# Design review: a nanobody against a Nitrospirota C2H2-type domain-containing protein

The target is a C2H2-type domain-containing protein from Nitrospirota.

Target sequence: MTQIIRSGAFLQQCWSVHPLCVQIKRMAGDRTLVLICTSCKSAHHLALGMVTPQESAAQAPTGSAAGGAADRGAALLTDCVARHQAALTLRDMDVFQDLVRFRCAECRRHYEVTVSSFETHQR

Starting nanobody, numbered sequentially along the chain: EVQLVESGGGLVQAGESLRLSCAASGSTSSILITGWYRQPPGKQREGVAAITNVGIIFYAESVKGRFAISKANAKNTVYLQMNSLRPEDTAVYYCKVNTDEYAYWGQGTQVTVSS

Computed backbone of the complex, before any changes:
């Protein structure tokens, strides 16, 4: 029976212990990013909040206002997941702000993503 | 069903040290991560340091090198050693635990750093 865990702590621990085993799998439904860990055999579903591309116009540090940029950022990330999945890697997590940061080696773009909810499916 | 009691706060001068304690009781075996958060006067609560049940440690950039989190498993207690304190470290400090289903917060302890 698959256990469902709704705390982000499990992804944080998983990525801290086996960072190379955490892979972006797909975008599911409307604005849910799925990551897998091949070591823990877990699937992490991240409901996306604000998506801020780091290589667009100069950006203030974390906490900047999102406005219309958030919609464009989510669309860019969705396109990267669809077209450059293998080039997209998890680079960093901010355990305190529920932020995750990805880099796409094809686009040479970084994404800072707030996660509005976590759902981990553990086998 | 986890209860948290913070202690160790107080008034100190800049450059001094304090050690905060967070004692957990109840269903402590379900805890995945324990963290310290702080709320400076008139500001939003922010993360400070966290430690997982397997000993992985995280720090906010503003405290890295000055603060050290540690855990005494036999006592179900997590400590925050705060060195080289600055006036901007003044805040109510809260302990938080995350289990697989819930987050639990302590009541907070005041730390005041005078210049």
């Amino acid at each position: 029976m698959t256990q469902i865990i709704r705390s982000g702590a499990f992804l944080q621990q998983c990525w801290s212990v086996h960072p190379l085993c955490v892979q972006i799998k797909r975008m599911a439904g409307d604005r849910t990013l799925v990551l897998i860990c091949t070591s823990c055999k877990s699937a992490h579903h991240l409901a996306l909040g604000m998506v801020t591309p780091q290589e667009s116009a100069a950006q203030a540090p974390t906490g900047s206002a999102a406005g219309g940029a958030a919609d464009r950022g989510a669309a860019l990330l969705t396109d990267c997941v669809a077209r450059h999945q293998a080039a997209l890697t998890l680079r960093d997590m901010d355990v305190f702000q529920d932020l995750v940061r990805f880099r796409c080696a094809e686009c040479r773009r970084h994404y800072e993503v707030t996660v509005s909810s976590f759902e981990t499916h553990q086998r | 069903e986890v209860q948290l009691v913070e202690s160790g706060g107080g008034l100190v001068q800049a450059g001094e040290s304090l050690r905060l304690s967070c004692a957990a009781s109840g269903s402590t075996s379900s805890i995945l991560i324990t963290g310290w958060y702080r709320q400076p006067p008139g500001k939003q609560r922010e993360g400070v340091a966290a430690i997982t049940n397997v000993g992985i440690i995280f720090y906010a950039e503003s405290v890295k090198g000055r603060f050290a989190i540690s855990k005494a498993n036999a006592k179900n207690t997590v400590y925050l050693q705060m060195n080289s304190l600055r006036p901007e470290d003044t805040a109510v400090y809260y302990c938080k635990v995350n289990t697989d289903e819930y987050a639990y917060w302590g009541q907070g302890t005041q730390v005041t750093v005078s210049s």

All structures and effects on binding described here are computed predictions, not measurements.

## Step 1: Ile33Leu + Ala50Trp + Thr52Asn

For the Ile33Leu + Ala50Trp + Thr52Asn variant, predicted binding to the target deteriorates. The swaps reshape a hydrophobic side chain in the binder's CDR1 and add a bulky ring and an amide to CDR2. Neither the starting design nor the variant docks convincingly, so contacts cannot explain the drop. The starting design remains the parent sequence.

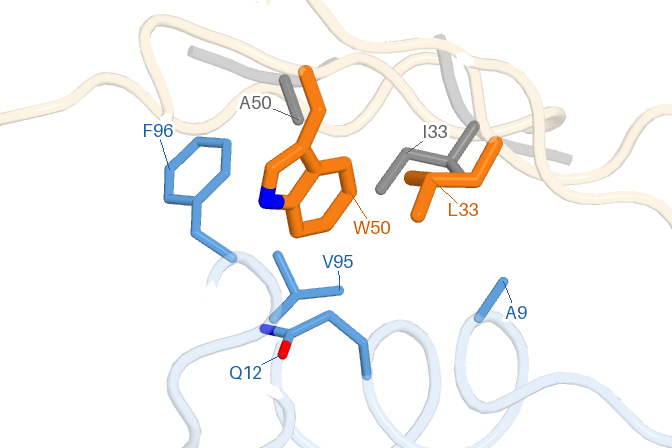
Ala50Trp and Ile33Leu are shown with old side chains in gray, new ones in orange, and target Ala9, Gln12, Val95 and Phe96 in blue. Only one of the repeated predictions is pictured each time, with dashes for its possible hydrogen bonds; the text goes by what most predictions agree on, which may be fewer bonds.

## Step 2: Ile33Val + Thr52Asp

Ile33Val + Thr52Asp appears detrimental to predicted binding. Valine shortens the CDR1 side chain, and aspartate puts a negative charge in CDR2. Again there is no reliable placement on the target to interpret, and both swaps are dropped.

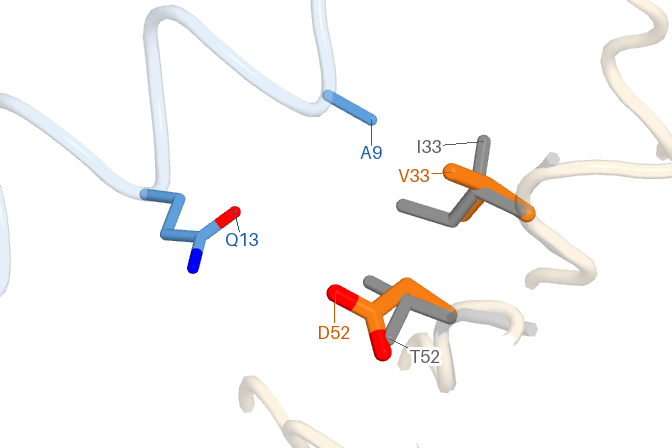
Ile33Val and Thr52Asp are shown with target Ala9 and Gln13, the old binder superimposed on the new pose.

## Step 3: Ala50Ser + Asn53Arg + Phe58Ser

When you put Ala50Ser + Asn53Arg + Phe58Ser into the binder, predicted affinity for the target falls. CDR2 becomes more polar, gains a positive charge and loses an aromatic ring. The binding mode stays unresolved, leaving the cause open, and the parent sequence stands.

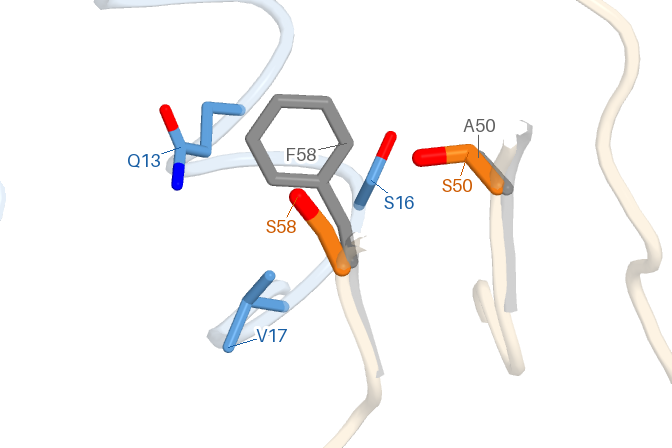
Phe58Ser and Ala50Ser are shown with target Gln13, Ser16 and Val17, the old binder superimposed on the new pose.

## Step 4: Ile56Val + Ile57Leu + Asn98Lys

Ile56Val + Ile57Leu + Asn98Lys may render the binder more potent than the parent sequence, according to the prediction. A defined complex now emerges. In CDR3, Lys98 forms a salt bridge with the target's Asp98 and a hydrogen bond to the backbone of target Val95. Lysine offers reach and a positive charge that asparagine lacks.

In CDR2, Val56 only grazes target Ser16 and Val17, and Leu57 makes no lasting contact. Lysine is therefore the likeliest contributor, though it is not tested alone. All three swaps carry forward.

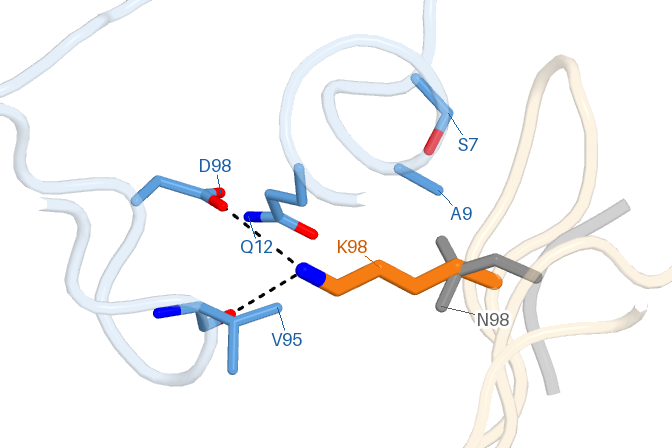
Asn98Lys is shown with target Ser7, Ala9, Gln12, Val95 and Asp98.

## Step 5: Phe58Trp + Asp100Met

Predicted binding with Phe58Trp + Asp100Met worsens sharply. In the parent sequence, Phe58 of CDR2 rests against Gln12 and Ser16 on a target helix and Val95 in a target loop. Asp100 of CDR3 pairs its backbone with that of target Arg6 and Ser7. The variant enlarges the ring, removes the charge and no longer docks reliably. The loss cannot be assigned to either swap, and neither is kept.

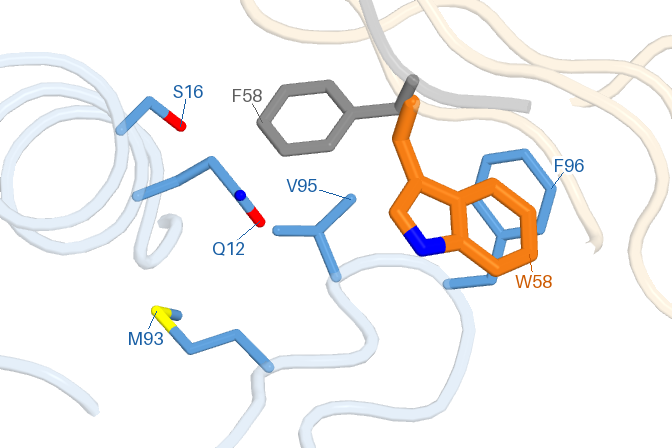
Phe58Trp is shown with target Gln12, Ser16, Met93, Val95 and Phe96.

## Step 6: Phe58Trp + Lys98Arg

For the Phe58Trp + Lys98Arg variant, predicted binding deteriorates greatly. Arginine keeps the positive charge, but its broad, flat tip may not reproduce the binder lysine's links to target Asp98 and Val95. The larger ring at 58 is an equally open explanation, since the variant has no dependable pose. The parent sequence is unchanged.

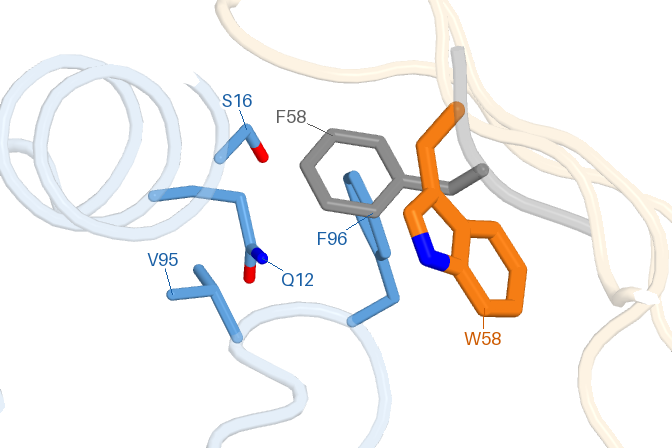
Phe58Trp is shown with target Gln12, Ser16, Val95 and Phe96.

## Step 7: Ile33Pro + Lys98Arg

Ile33Pro + Lys98Arg appears highly detrimental to predicted binding. The binder's Ile33 lies against Ala9 on the target helix. Proline shortens that side chain and constrains the CDR1 backbone, and the defined complex is lost. Arginine at 98 has now accompanied two large drops, which casts suspicion on it without isolating it. Both swaps are discarded.

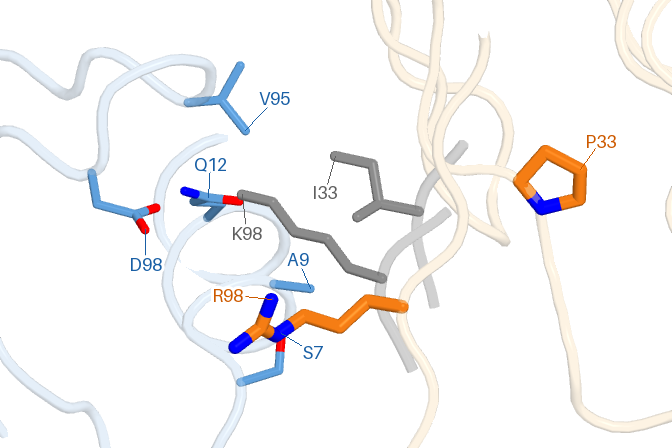
Lys98Arg and Ile33Pro are shown with target Ser7, Ala9, Gln12, Val95 and Asp98, the variant superimposed on the earlier pose.

## Step 8: Ile33Tyr + Phe58Asn

When you put Ile33Tyr + Phe58Asn into the binder, predicted affinity falls steeply. Tyrosine may be too bulky for the space beside target Ala9, while asparagine offers little of the nonpolar surface that Phe58 presents to target Val95. Either could account for the uncertain docking, and the parent sequence stays.

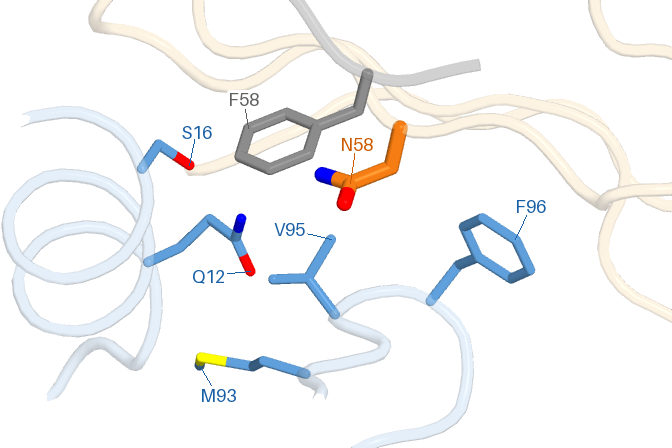
Phe58Asn is shown with target Gln12, Ser16, Met93, Val95 and Phe96.

## Step 9: Thr99Asn + Asp100Glu

Thr99Asn + Asp100Glu may render the binder less potent than the parent sequence, by prediction. The original CDR3 residues hydrogen-bond through their backbones, Thr99 to target Ser7 and Asp100 to target Arg6 and Ser7. New side chains could in principle preserve these bonds, yet the pose becomes unreliable. A shift in loop shape is possible, but the contacts do not settle it. Neither swap is retained.

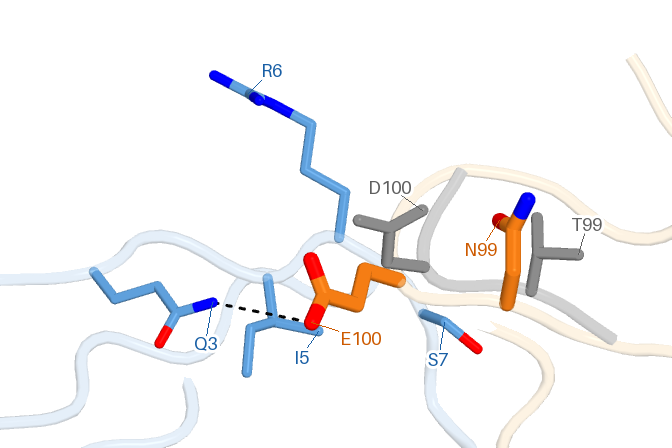
Asp100Glu and Thr99Asn are shown with target Gln3, Ile5, Arg6 and Ser7.

## Step 10: Lys98Ser + Asp100Ser

Predicted binding with Lys98Ser + Asp100Ser worsens. Serine at binder position 98 is short and neutral, so it cannot form the salt bridge to target Asp98. That plausibly explains the loss of a clear pose, although the backbone-paired residue at 100 changes too. The parent sequence stands.

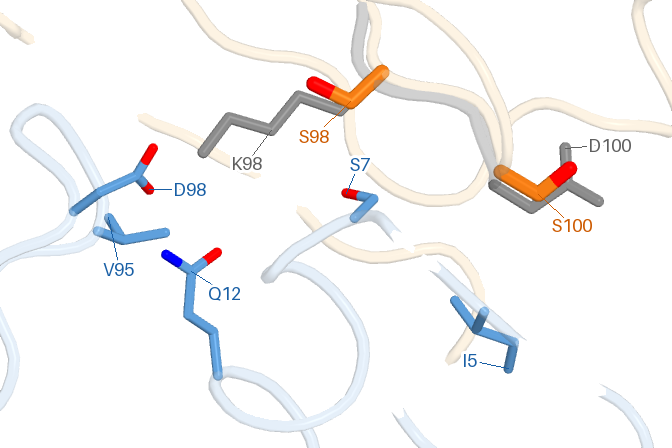
Asp100Ser and Lys98Ser are shown with target Ile5, Ser7, Gln12, Val95 and Asp98, the variant superimposed on the earlier pose.

## Step 11: Asn53Tyr + Phe58Trp

For the Asn53Tyr + Phe58Trp variant, predicted binding deteriorates severely. The binder's Asn53 only brushes target Gln13, while Phe58 sits against the helix and Val95. Enlarging both may crowd CDR2 against the helix, but the variant gives no trustworthy complex in which to check. Both swaps are dropped.

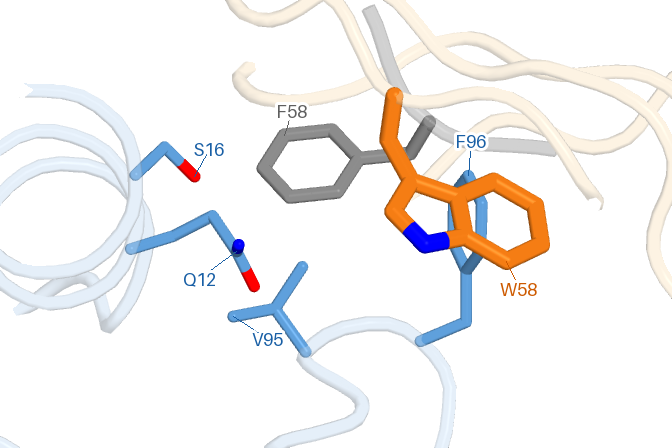
Phe58Trp is shown with target Gln12, Ser16, Val95 and Phe96.

## Step 12: Ile33Val + Phe58Tyr

Ile33Val + Phe58Tyr appears detrimental to predicted binding. Valine has less reach toward target Ala9, and tyrosine adds a hydroxyl to the ring that meets target Gln12, Ser16 and Val95. Conservative as they are, the swaps together leave the docking uncertain, and neither is kept.

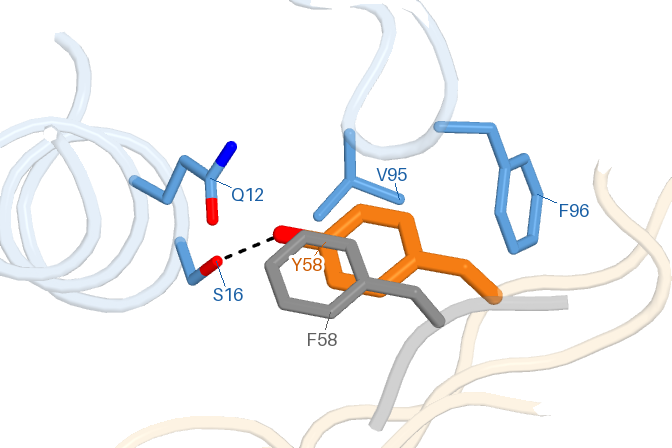
Phe58Tyr is shown with target Gln12, Ser16, Val95 and Phe96.

## Step 13: Leu32Gln + Tyr59Arg

When you put Leu32Gln + Tyr59Arg into the binder, predicted affinity falls. Leu32 of CDR1 covers target Ala9, whose methyl group offers a polar amide nothing to bond with. Tyr59 of CDR2 has only a glancing contact with target Phe96. That makes the leucine the more plausible loss, though the variant has no settled pose to confirm it. The parent sequence stays.

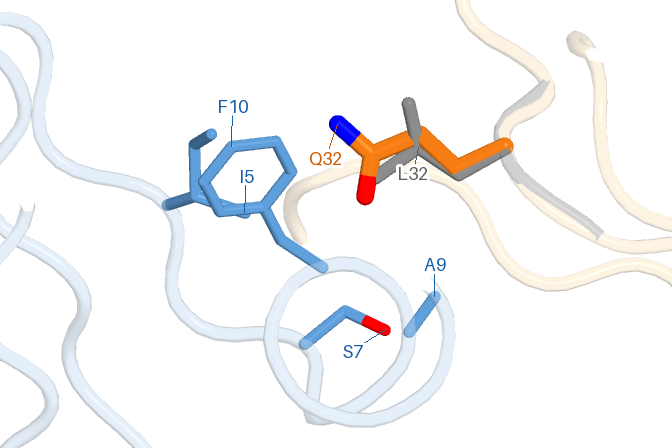
Leu32Gln is shown with target Ile5, Ser7, Ala9 and Phe10, the variant superimposed on the earlier pose.

## Step 14: Thr52Ser + Asp100Met

Thr52Ser + Asp100Met may render the binder more potent than the parent sequence, as modelled. Met100 preserves the backbone pairing with target Arg6 and Ser7 and adds packing against Ile5 on a target strand, a surface better suited to a nonpolar chain than to aspartate. The binder's Lys98 also gains contact with target Ala9.

In CDR2, Ser52 gives up threonine's hydrogen bond and packing with target Gln13, keeping only a light touch. Methionine thus looks like the source of the gain, but it was also present in the large drop of step 5, so its partner swap matters. Both swaps carry forward.

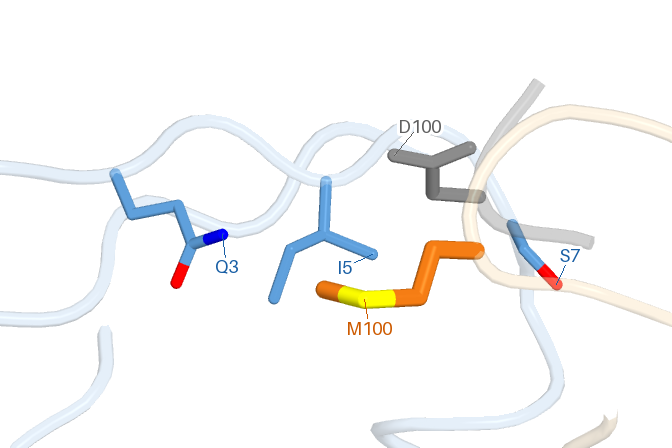
Asp100Met is shown with target Gln3, Ile5 and Ser7.

## Step 15: Phe58Leu + Met100Thr

Predicted binding with Phe58Leu + Met100Thr worsens drastically. The binder's Phe58 now lies against target Ser16, Val95 and Phe96, and leucine lacks its flat aromatic face. Threonine probably cannot reach target Ile5 as methionine does. With both packing residues reduced, no convincing complex remains, and the swaps are discarded.

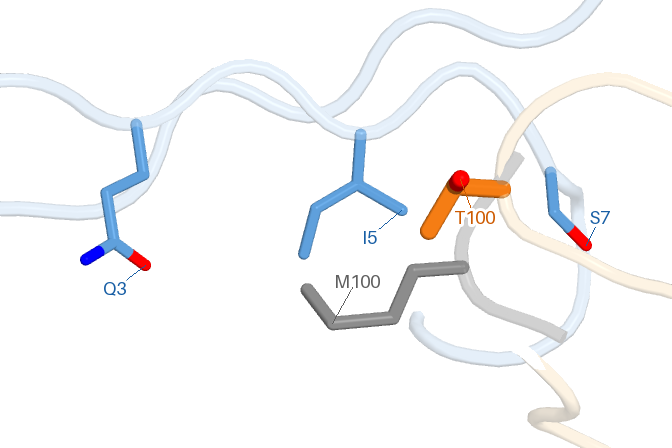
Met100Thr is shown with target Gln3, Ile5 and Ser7.

## Step 16: Leu32Ile + Ile33Gly + Val56Asp

For the Leu32Ile + Ile33Gly + Val56Asp variant, predicted binding deteriorates greatly. Both CDR1 residues that cover target Ala9 change, one reshaped and the other stripped of its side chain. Aspartate also brings a charge to a position bordering target Ser16 and Val17. Lost hydrophobic cover is a reasonable inference, but the pose is too uncertain to separate these effects. The parent sequence stands.

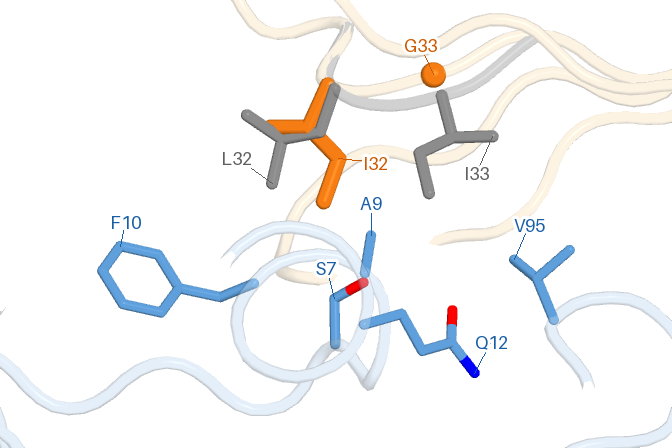
Leu32Ile and Ile33Gly are shown with target Ser7, Ala9, Phe10, Gln12 and Val95, the variant superimposed on the earlier pose.

## Step 17: Ser52Asp + Phe58Ser

Ser52Asp + Phe58Ser appears strongly detrimental to predicted binding. Serine removes the ring that meets target Ser16, Val95 and Phe96, and aspartate places a charge near the neutral target Gln13. The variant no longer docks clearly. As in steps 3, 8 and 15, losing the aromatic at 58 coincides with a decline, always alongside other changes. Neither swap is kept.

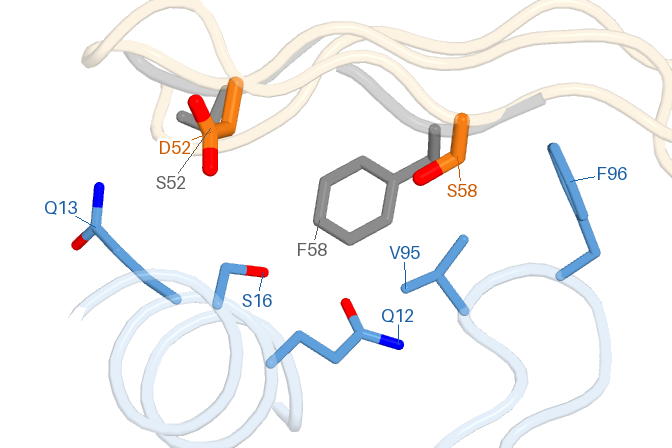
Phe58Ser and Ser52Asp are shown with target Gln12, Gln13, Ser16, Val95 and Phe96.

## Step 18: Phe58Trp + Ala103Pro

When you put Phe58Trp + Ala103Pro into the binder, predicted affinity rises. Trp58 keeps the packing on target Val95 and Phe96 and adds a hydrogen bond to target Ser16, something phenylalanine's ring cannot supply. The binder's Met100 also gains contact with target Gln3. Position 103 in CDR3 has no persistent contact before or after, though proline may stiffen the loop.

Tryptophan accompanied large drops in steps 5, 6 and 11, and step 5 even included Met100. This variant differs from that one only by Ser52 and Pro103, so one or both apparently make the combination workable. Both new swaps carry forward.

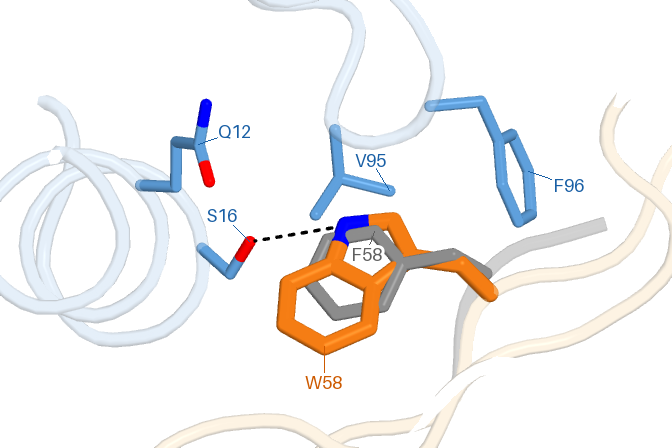
Phe58Trp is shown with target Gln12, Ser16, Val95 and Phe96.

## Step 19: Ile33Leu + Tyr102Arg

Ile33Leu + Tyr102Arg may render the binder more potent than the parent sequence, in the prediction. Leu33 keeps the contact with target Ala9 and also reaches target Val95, probably because leucine branches farther from the backbone. The binder's Trp58 gains packing against target Gln13 and Ser16.

Neither residue at CDR3 position 102 engages the target steadily, so contacts reveal no role for arginine. Leu33 was also part of the decline in step 1, with different partners and no defined interface. Both swaps are kept.

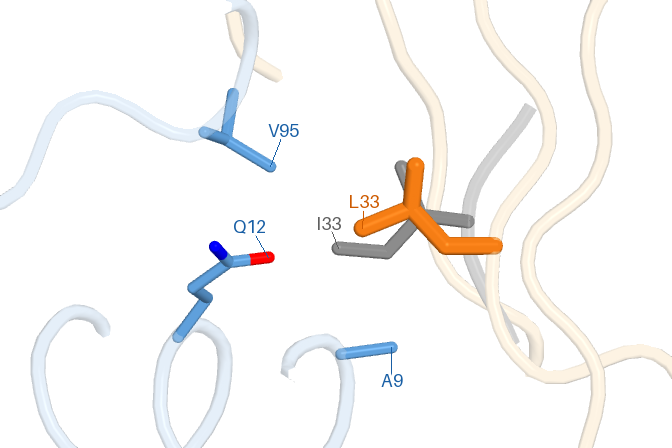
Ile33Leu is shown with target Ala9, Gln12 and Val95.

## The final design

The best design comes from step 19 and carries Ile33Leu + Thr52Ser + Ile56Val + Ile57Leu + Phe58Trp + Asn98Lys + Asp100Met + Tyr102Arg + Ala103Pro. Its predicted binding is far better than the starting design's, and its interface is modelled with confidence.

Final sequence: EVQLVESGGGLVQAGESLRLSCAASGSTSSILLTGWYRQPPGKQREGVAAISNVGVLWYAESVKGRFAISKANAKNTVYLQMNSLRPEDTAVYYCKVKTMERPYWGQGTQVTVSS

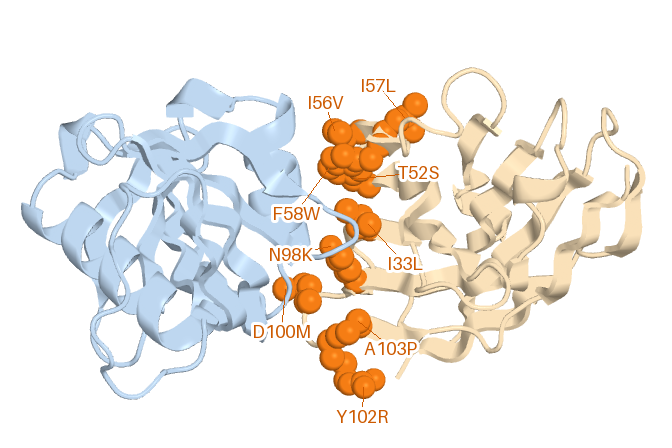
The whole final complex is shown with the target in pale blue, the binder in pale orange and side chains that differ from the start as orange spheres.

## What this target wants from a binder

The predictions favor hydrophobic cover for the target's Ala9, Val95 and Phe96. Binder Leu32 and Leu33 meet Ala9, with Leu33 extending to Val95. A large aromatic at 58, here tryptophan, spans Val95, Phe96 and the helix residues Gln13 and Ser16. Binder Ala50 and framework Tyr37 also rest on Phe96, and Tyr37 hydrogen-bonds to its backbone. At target Gln13, small neutral CDR2 residues suffice: Val54 packs against it, and Ser52 forms a hydrogen bond in the final complex.

In CDR3, the predictions favor lysine at 98, which bridges to target Asp98, hydrogen-bonds to target Gln12 and the Val95 backbone, and lies against Ala9. Binder Thr99 and Met100 make backbone hydrogen bonds to target Ser7 and Arg6, respectively. The long methionine side chain lies on the neighboring target strand, ending up against Gln3, and binder Glu101 forms a salt bridge with target Arg6.

The predictions argue against a non-aromatic residue at binder position 58, arginine or serine at 98, aspartate at 52, glutamine at 32, and glycine, proline, valine or tyrosine at 33. These are cautions drawn from combined swaps. Leu33, Trp58 and Met100 each appear in both gains and declines, so a swap is best judged together with the sequence around it.